Changes to an antibody Fv against a LysM domain protein

The target is a LysM peptidoglycan-binding domain-containing protein from Eubacteriales.

Target sequence: MWIPRKKWEALEKRLLAIEEKLVSKKYEVKKGDTLISISLCEYGTKEGYKTIAEINGLDFSTILYPGQILWIPPKACLKFVGIQK

Starting Fv, numbered sequentially along each chain: VH: DVQLQESGPSLVKPSQTLSLTCSVTGDSISKHRLSWIRKFPGNRLEYMGYVSFSGRTNYNPSLKSRISITRDTSKNQYYLDLNSVTTEDTATYYCANLNSGYWGQGTLVTVSA VL: DIVLTQSPATLSVTPGNSVSLSCRASQSIEADLHWYQQKSHESPRLLIKYAKILHSGIPSRFRGRGRGTRFRLSINSVETEDFGMYFCQQRYRGRYTFGGGTKLEIK

Structure prediction before any mutation:
């Protein structure tokens, strides 16, 4: 199965939008949390931190604030946002 | 000392494409998200869309058929294209990193015959 | 989409007095509400992020509070440089909108 790059990018964008609406879990940031530490806790790997940033409208090196709400996609969705582990 | 600066024509004719550039100094754009926002006469602000650090875009649905936001990381620049403009697109256009709070100075674009 | 309603549209105050500005969301946005100041001929300036977190370099006389649908920005002992427009913005789940603004003017 071969999909042109532009069509594949459009499909990924649609899947991301579904993710943001329906399947991500709500996470309230705690003191000391980073995107990397949350990725380790939620997925068992740090490699999901850019996907968490992407979904939440953040720069991937951003500082998190206690009380901030993040939406954490399921581990299975990491492949659909084009970010390699 | 991150700085953003908008540039492009100040006057565009109806039906043409409005094209703006946001030039960034003081940091690489490869790790940041950039939004375009415009301010209409009468002080109403409108979010237009963003391009993320991975190059993905999100557009205001009211603009989705007319807008394109792109970037060139080698030039450290972002671009806004708005097609088929009308006089109602007259506004001051800003580029901004909403995470960091850095905004450009804004550029007024007037659409008139 | 999520409508932000700011009130009052205009607020007149004598410097030294305190004021409170309102922003109401049409649905819950948790704490994903941000406040900006915009003076004439300037770009918007971020004041408060995530409803209550003071942005770097912003004077402590600014205070944000709220969660859900009701938010307020307080300015304790208004100074002459505080006059201008104030906007709230929400970023809940990537659907960014701005309020219509409150003009803070000298009484």
């Amino acid at each position: 199965m071969w999909i042109p790059r532009k069509k594949w990018e459009a499909l990924e964008k649609r899947l991301l939008a579904i993710e943001e609406k329906l399947v991500s879990k709500k996470y309230e940031v705690k003191k000391g949390d980073t995107l990397i530490s949350i990725s380790l806790c939620e997925y068992g790997t740090k490699e999901g931190y850019k996907t968490i940033a992407e979904i939440n409208g953040l720069d991937f090196s951003t500082i998190l604030y206690p009380g901030q709400i993040l939406w954490i996609p399921p581990k299975a969705c990491l492949k659909f946002v084009g970010i390699q582990k | 000392d991150v700085q953003l600066q908008e540039s492009g024509p100040s006057l565009v004719k109806p039906s043409q494409t409005l094209s703006l550039t946001c030039s960034v100094t003081g940091d690489s754009i490869s790790k940041h998200r950039l939004s375009w926002i415009r301010k209409f006469p009468g002080n109403r602000l409108e979010y237009m869309g963003y391009v993320s650090f991975s190059g993905r875009t999100n557009y205001n649905p009211s603009l989705k058929s007319r807008i394109s936001i792109t970037r060139d990381t080698s030039k450290n620049q972002y671009y806004l294209d708005l097609n088929s403009v009308t006089t109602e697109d007259t506004a001051t256009y800003y580029c901004a990193n909403l995470n960091s709070g850095y905004w450009g100075q804004g550029t007024l674009v007037t659409v008139s015959a | 989409d999520i409508v932000l309603t700011q009130s009052p549209a205009t607020l007149s105050v004598t410097p030294g007095n305190s004021v409170s500005l309102s922003c109401r969301a049409s649905q819950s946005i948790e704490a994903d509400l941000h406040w900006y100041q915009q003076k004439s001929h300037e770009s918007p300036r971020l004041l408060i992020k995530y409803a209550k977190i003071l942005h770097s370099g912003i004077p402590s006389r600014f205070r944000g509070r709220g969660r859900g649908t009701r938010f307020r920005l307080s300015i304790n002992s208004v100074e002459t440089e505080d006059f201008g427009m104030y906007f709230c913005q929400q970023r809940y789940r990537g659907r960014y909108t701005f309020g219509g603004g409150t003009k803070l003017e000298i009484k």

Nothing here has been measured; every structure and every effect on binding is a model's prediction.

Binding under heavy-chain Arg33Lys and Asn58Val is predicted to be preserved. In CDR-H1, lysine trades the arginine's hydrogen bond to the backbone of target Glu54 for one to Gly57, while its own main chain still bonds target Asp59. Heavy-chain position 58 has no lasting contact either way. The starting design stays.

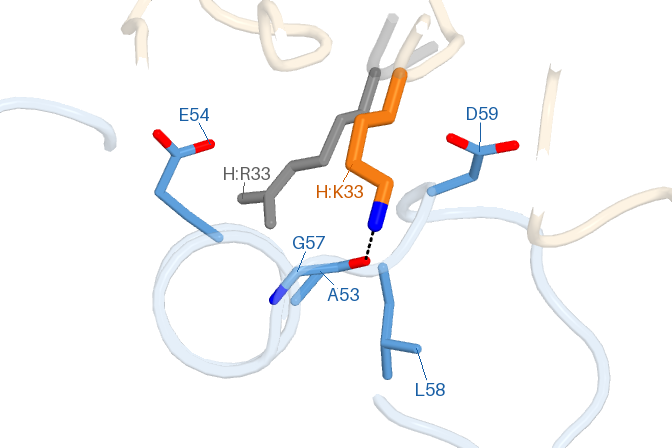
Heavy-chain Arg33Lys near target Glu54, Gly57 and Asp59, with the old side chain gray, the new one orange and target residues blue. In every panel, a dashed line is a polar contact in that particular model; only those that persist from model to model count as bonds in the text.

With heavy-chain Asn99His and light-chain Tyr92Val, predicted affinity falls. The CDR-H3 asparagine bonds the backbone of target Gly57 and Asp59 and lies against Leu58, whereas histidine only rests on Thr62. In CDR-L3, valine loses the tyrosine's packing against target Trp71. Either loss could be responsible.

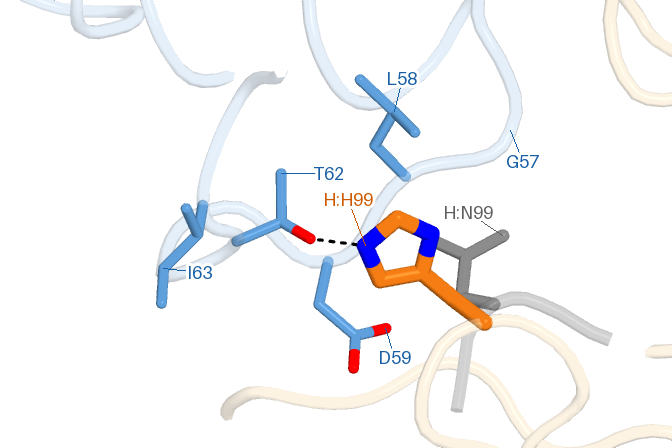
Heavy-chain Asn99His with target Gly57, Leu58, Asp59 and Thr62.

The light-chain Tyr50Thr mutant looks, in the model, like a far worse binder than the best design so far. This CDR-L2 tyrosine lies against target Tyr65 and Gln68 and hydrogen-bonds the latter. Threonine, probably too short to span both, keeps only the Gln68 packing. Other losses include the salt bridge from light-chain Arg67 to target Glu28.

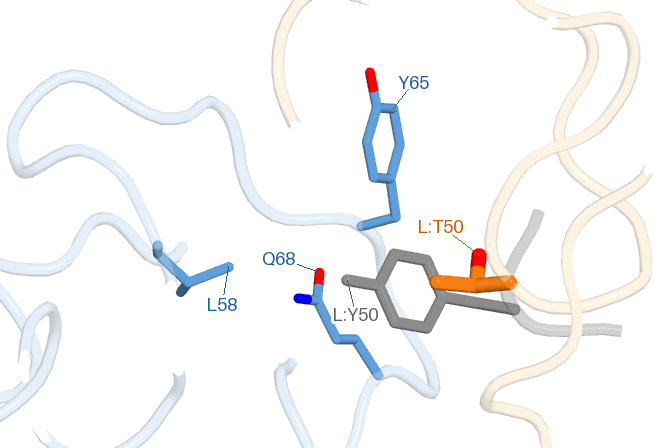
Light-chain Tyr50Thr with target Tyr65 and Gln68.

Should heavy-chain Lys31Ser and light-chain Gly94Asn be made, recognition is expected to improve. Serine meets target Phe60 as lysine does, and the new CDR-L3 asparagine only grazes target Ile55, Asn56 and Gly57. Heavy-chain Arg33 gains contact with target Leu58 and releases the Glu54 backbone. These shifts do not clearly explain the gain, and neither change can be credited alone. Both are carried forward.

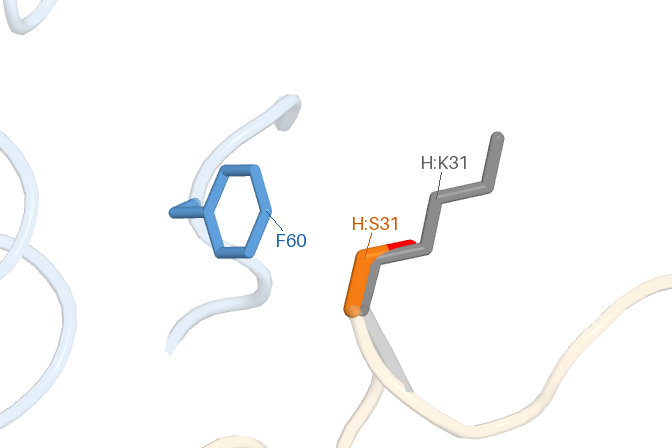
Heavy-chain Lys31Ser with target Phe60.

Light-chain Asp32Met is computed to be a large regression from the best design so far. Methionine reaches from CDR-L1 to target Gln68 and Ile69, where aspartate has no stable contact. However, heavy-chain His32 and Asn99 lose hydrogen bonds to target Asp59, and heavy-chain Arg33 leaves target Leu58. In this background, the added packing may unsettle the heavy chain's fit.

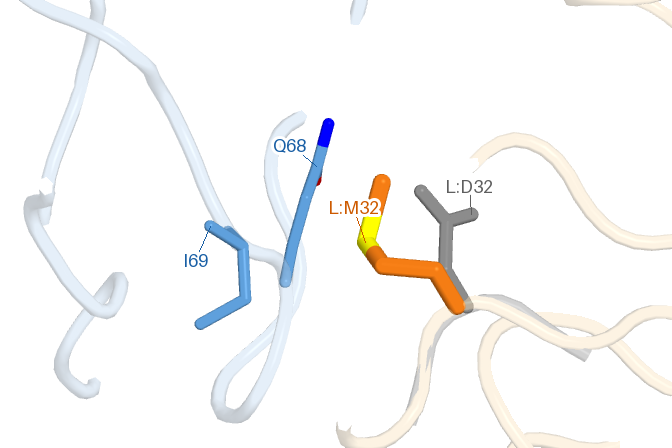
Light-chain Asp32Met with target Gln68 and Ile69.

Binding under light-chain Tyr50Pro is predicted to be severely impaired. Like threonine, proline touches target Gln68 but loses the hydrogen bond to it and the packing against Tyr65. Two different replacements faring so badly suggests that this patch needs the tyrosine's large ring and polar tip.

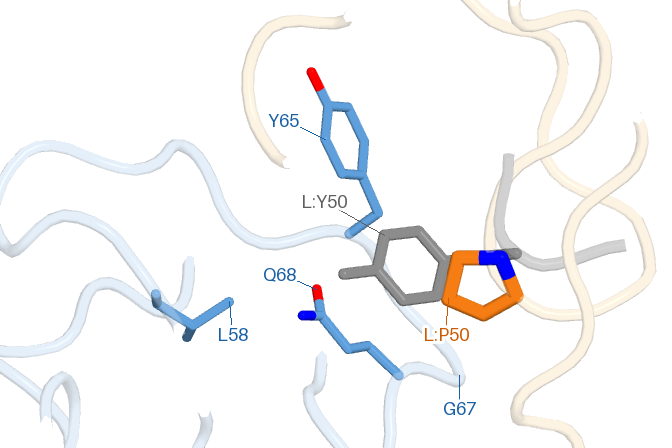
Light-chain Tyr50Pro with target Tyr65 and Gln68.

With heavy-chain Phe53Tyr, modelled affinity stays about where it was. The CDR-H2 phenylalanine sits against target Lys50, Ala53 and Glu54 on a helix, and against Phe60. Tyrosine adds hydrogen bonds to the target backbone at Lys50 and Glu54 but gives up some helix packing, perhaps an even trade. Phenylalanine is retained.

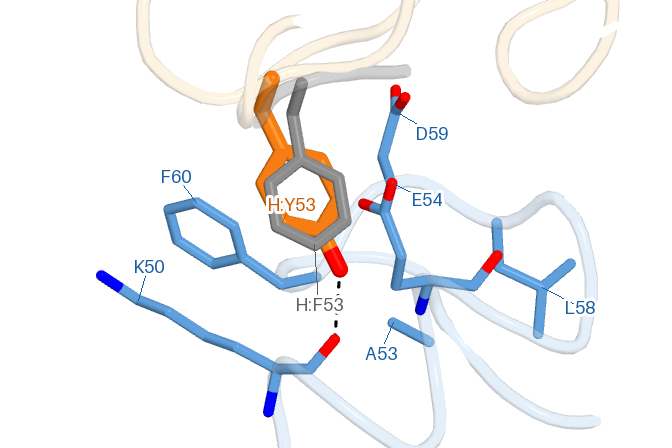
Heavy-chain Phe53Tyr with target Lys50, Ala53, Glu54 and Phe60.

The heavy-chain Arg33Asn mutant is predicted to bind better than the best design so far. Arginine leans on target Gly57 and Leu58 but bonds only the former's backbone; asparagine bonds both and keeps the main-chain bond to Asp59. Heavy-chain Asn99 also gains a bond to target Gly57. A short amide seems well matched to this loop's exposed peptide groups, and the change is carried forward.

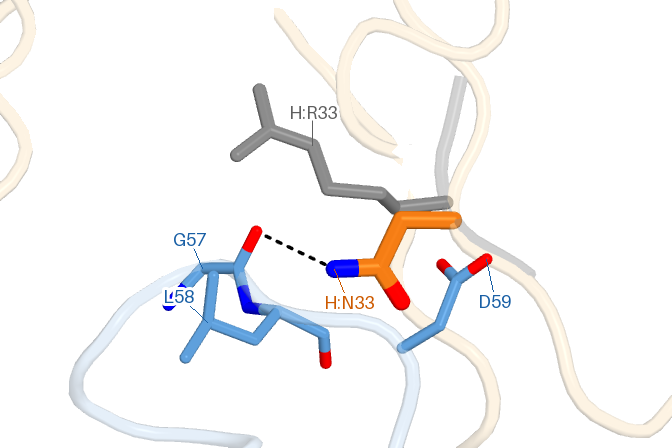
Heavy-chain Arg33Asn with target Gly57, Leu58 and Asp59.

If light-chain Ile29Val and Asp32Met are made, recognition is expected to continue much as before. Neither residue at position 29 engages the target, and methionine again adds packing against target Gln68 and Ile69. This time the heavy-chain contacts survive, but without a gain neither change is kept.

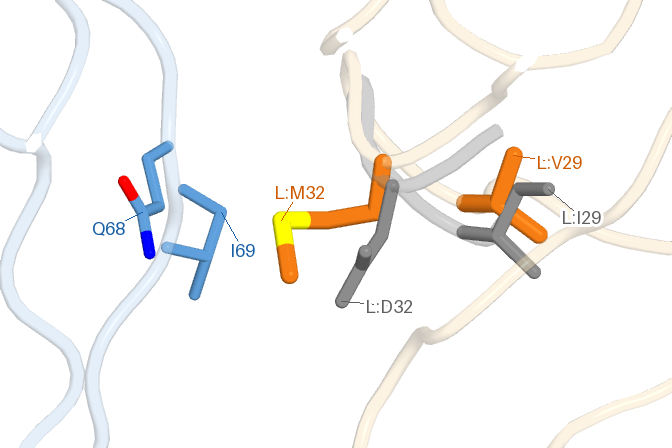
Light-chain Asp32Met and Ile29Val with target Gln68 and Ile69.

Heavy-chain His32Lys is computed to be level with the best design so far. Lysine still lies against target Asp59 but lacks the histidine's hydrogen bond, while heavy-chain Asn99 exchanges a bond to target Gly57 for one to Thr62. The histidine's bond appears dispensable, though histidine stays.

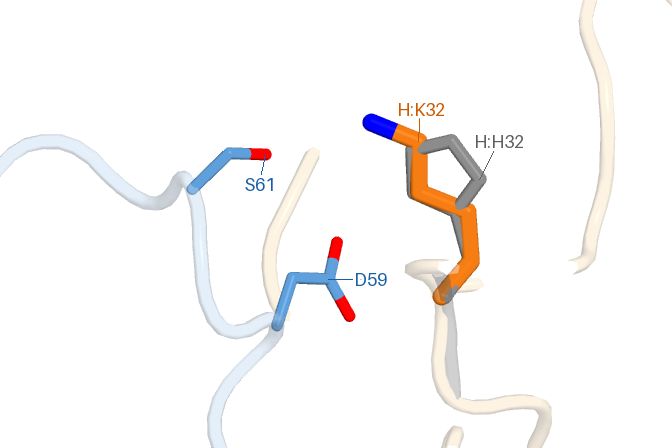
Heavy-chain His32Lys with target Asp59 and Ser61.

Binding under heavy-chain Phe53Ala and light-chain Glu30Phe is predicted to be impaired. Alanine still touches target Phe60 but no longer reaches the helix. In CDR-L1, phenylalanine keeps the contact with target Ile69 and replaces the salt bridge to Lys26 with packing. The uncovered helix is a plausible cause, but the two changes cannot be separated.

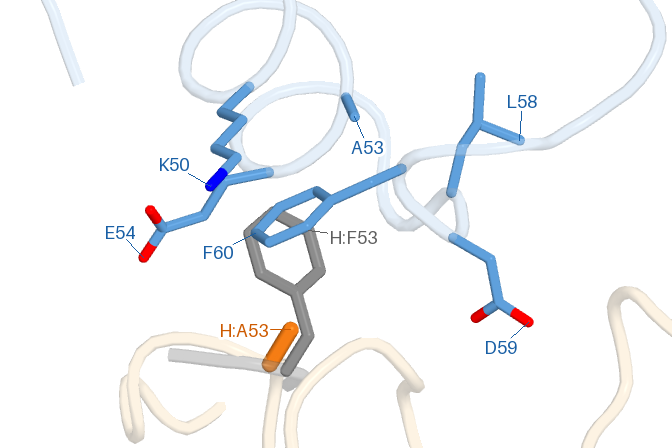
Heavy-chain Phe53Ala with target Lys50, Ala53, Glu54 and Phe60.

With light-chain Asp32Met alone, predicted affinity holds roughly steady. Methionine adds the same contacts with target Gln68 and Ile69, and is not kept. This mutant differs from the earlier, much poorer Asp32Met mutant only by heavy-chain Arg33Asn, so tolerance of a change in one chain appears to depend on a residue in the other.

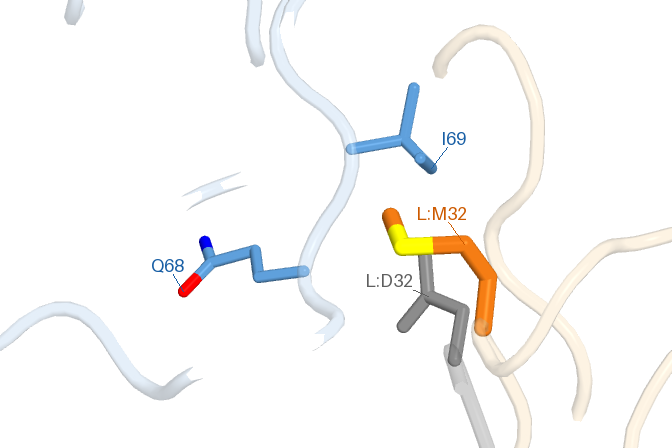
Light-chain Asp32Met with target Gln68 and Ile69.

The heavy-chain Leu34Trp mutant is modelled as neither a better nor a worse binder than the best design so far. Although the position belongs to CDR-H1, neither side chain makes lasting contact with the target, which probably explains the indifference. Leucine stays.

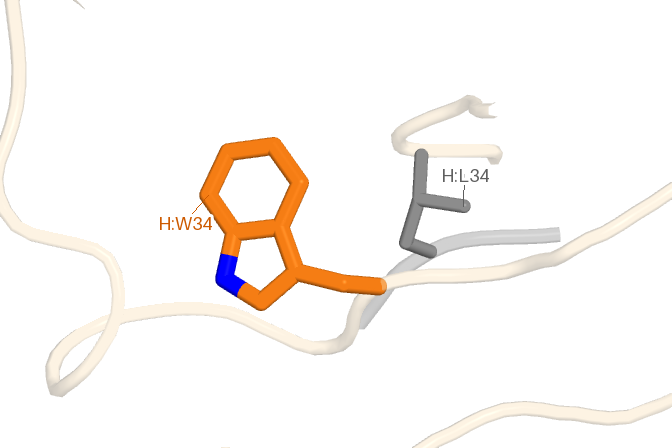
Heavy-chain Leu34Trp, with no target residue near enough to draw.

Should heavy-chain Gly101Ala and light-chain Asp32Met be made, predicted recognition is essentially unaltered. Position 101 stays off the target, and methionine meets target Gln68 and Ile69 again. Heavy-chain His32 and Asn99 lose bonds to target Asp59, perhaps offset by a main-chain bond between heavy-chain Ser31 and target Phe60 and by heavy-chain Asn33 settling against target Asp59. Neither change is kept.

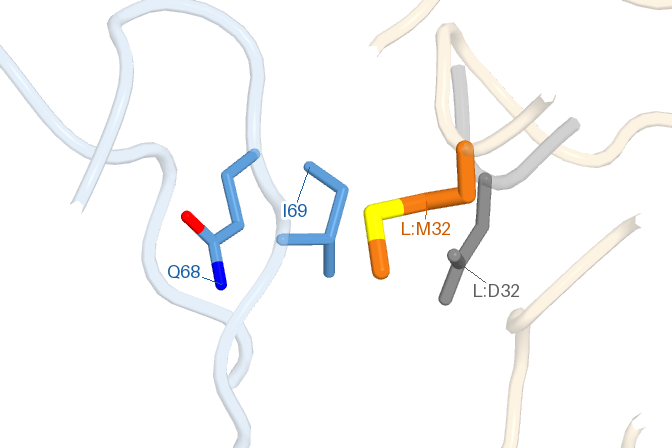
Light-chain Asp32Met beside target Gln68 and Ile69.

Heavy-chain Ser52Asn with Asn99Asp is computed to be a large step back from the best design so far. The original serine bonds target Glu54, and the original asparagine bonds the backbone of target Gly57 and Asp59. The mutant cannot be placed reliably on the target, so its contacts are unknown. Repulsion between the new carboxylate and target Asp59 is plausible, but either change could contribute.

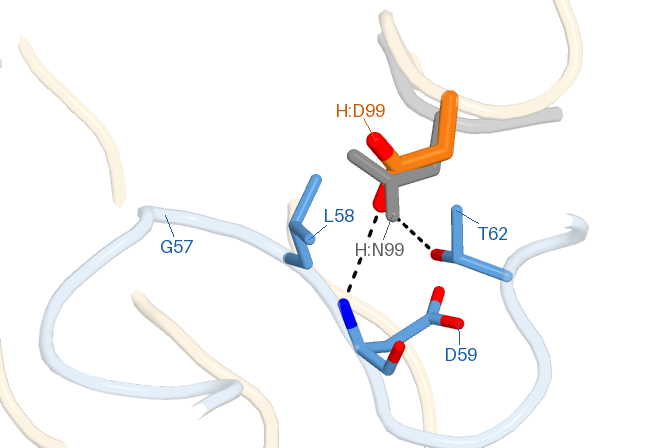
Heavy-chain Asn99Asp with target Gly57, Leu58, Asp59 and Thr62.

Binding under light-chain Glu30Tyr is predicted to be preserved. Tyrosine replaces the salt bridge to target Lys26 with a hydrogen bond and packing, and still touches Ile69. A negative charge therefore seems optional here, although glutamate is retained.

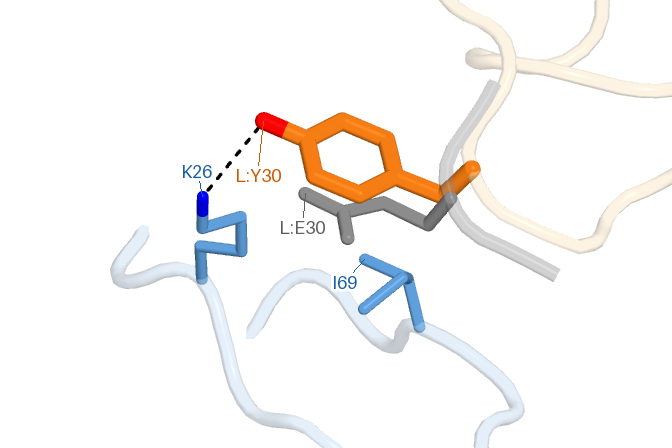
Light-chain Glu30Tyr with target Lys26 and Ile69.

With heavy-chain Asn33Gln and light-chain Arg93Pro, modelled affinity falls. Glutamine, a methylene longer, keeps the bond to the backbone of target Gly57 but misses Leu58. Proline still meets target Trp71 but cannot replace the arginine's bond to the Lys21 backbone. Either lost bond might account for the decline.

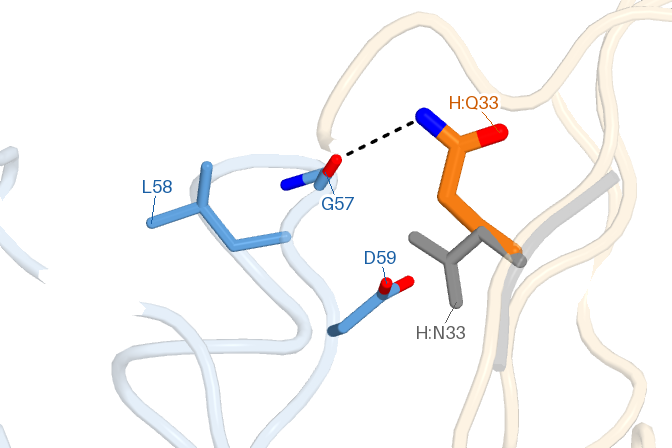
Heavy-chain Asn33Gln with target Gly57, Leu58 and Asp59.

The mutant with heavy-chain Tyr50Phe and Asn97Gly is predicted to bind about as well as the best design so far. Either ring covers target Gly57, suggesting that the hydroxyl matters little. Glycine gives up a hydrogen bond to target Asp59, and heavy-chain Asn99 loses its bond to target Gly57, without evident net cost. Neither change is kept.

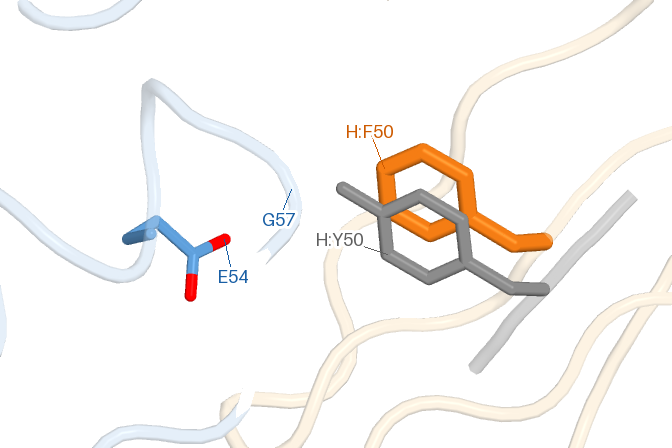
Heavy-chain Tyr50Phe with target Glu54 and Gly57.

The best design overall carries heavy-chain Lys31Ser and Arg33Asn with light-chain Gly94Asn. It is predicted to bind far better than the start, and its interface is modelled with confidence.

Final Fv: VH: DVQLQESGPSLVKPSQTLSLTCSVTGDSISSHNLSWIRKFPGNRLEYMGYVSFSGRTNYNPSLKSRISITRDTSKNQYYLDLNSVTTEDTATYYCANLNSGYWGQGTLVTVSA VL: DIVLTQSPATLSVTPGNSVSLSCRASQSIEADLHWYQQKSHESPRLLIKYAKILHSGIPSRFRGRGRGTRFRLSINSVETEDFGMYFCQQRYRNRYTFGGGTKLEIK

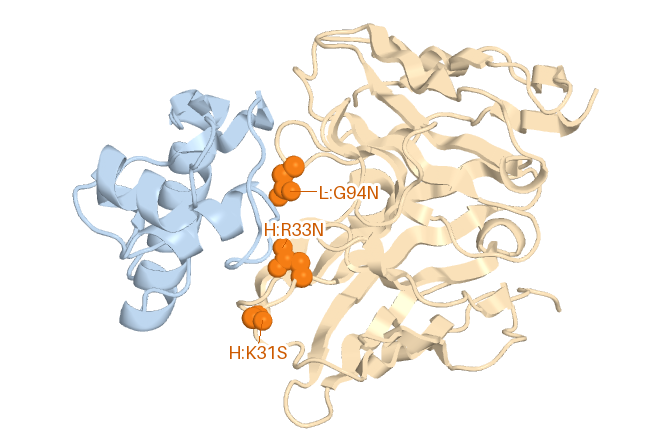
The whole final complex, with the target pale blue, the binder pale orange and side chains that differ from the start as orange spheres.

The predictions favor a binder that meets the target's Gly57 to Asp59 loop with short, neutral amides able to bond its backbone: asparagine at heavy-chain 33 and, judging only from paired changes, at heavy-chain 99. They strongly favor tyrosine at light-chain 50, against target Tyr65 and Gln68. An aromatic ring at heavy-chain 53 appears to suit the target helix, and heavy-chain Ser31 and light-chain Asn94 are favored as a pair. Heavy-chain Ser52 at target Glu54, and light-chain Tyr92 and Arg93 at target Trp71, seem worth keeping, though none is tested alone.

There is more latitude at heavy-chain 32, 34 and 97 and at light-chain 30. The predictions argue against small side chains at light-chain 50 and, less certainly, against histidine or aspartate at heavy-chain 99 and alanine at heavy-chain 53. Methionine at light-chain 32 is also best avoided, since its extra packing brings no predicted gain and comes at a large cost when heavy-chain 33 is arginine.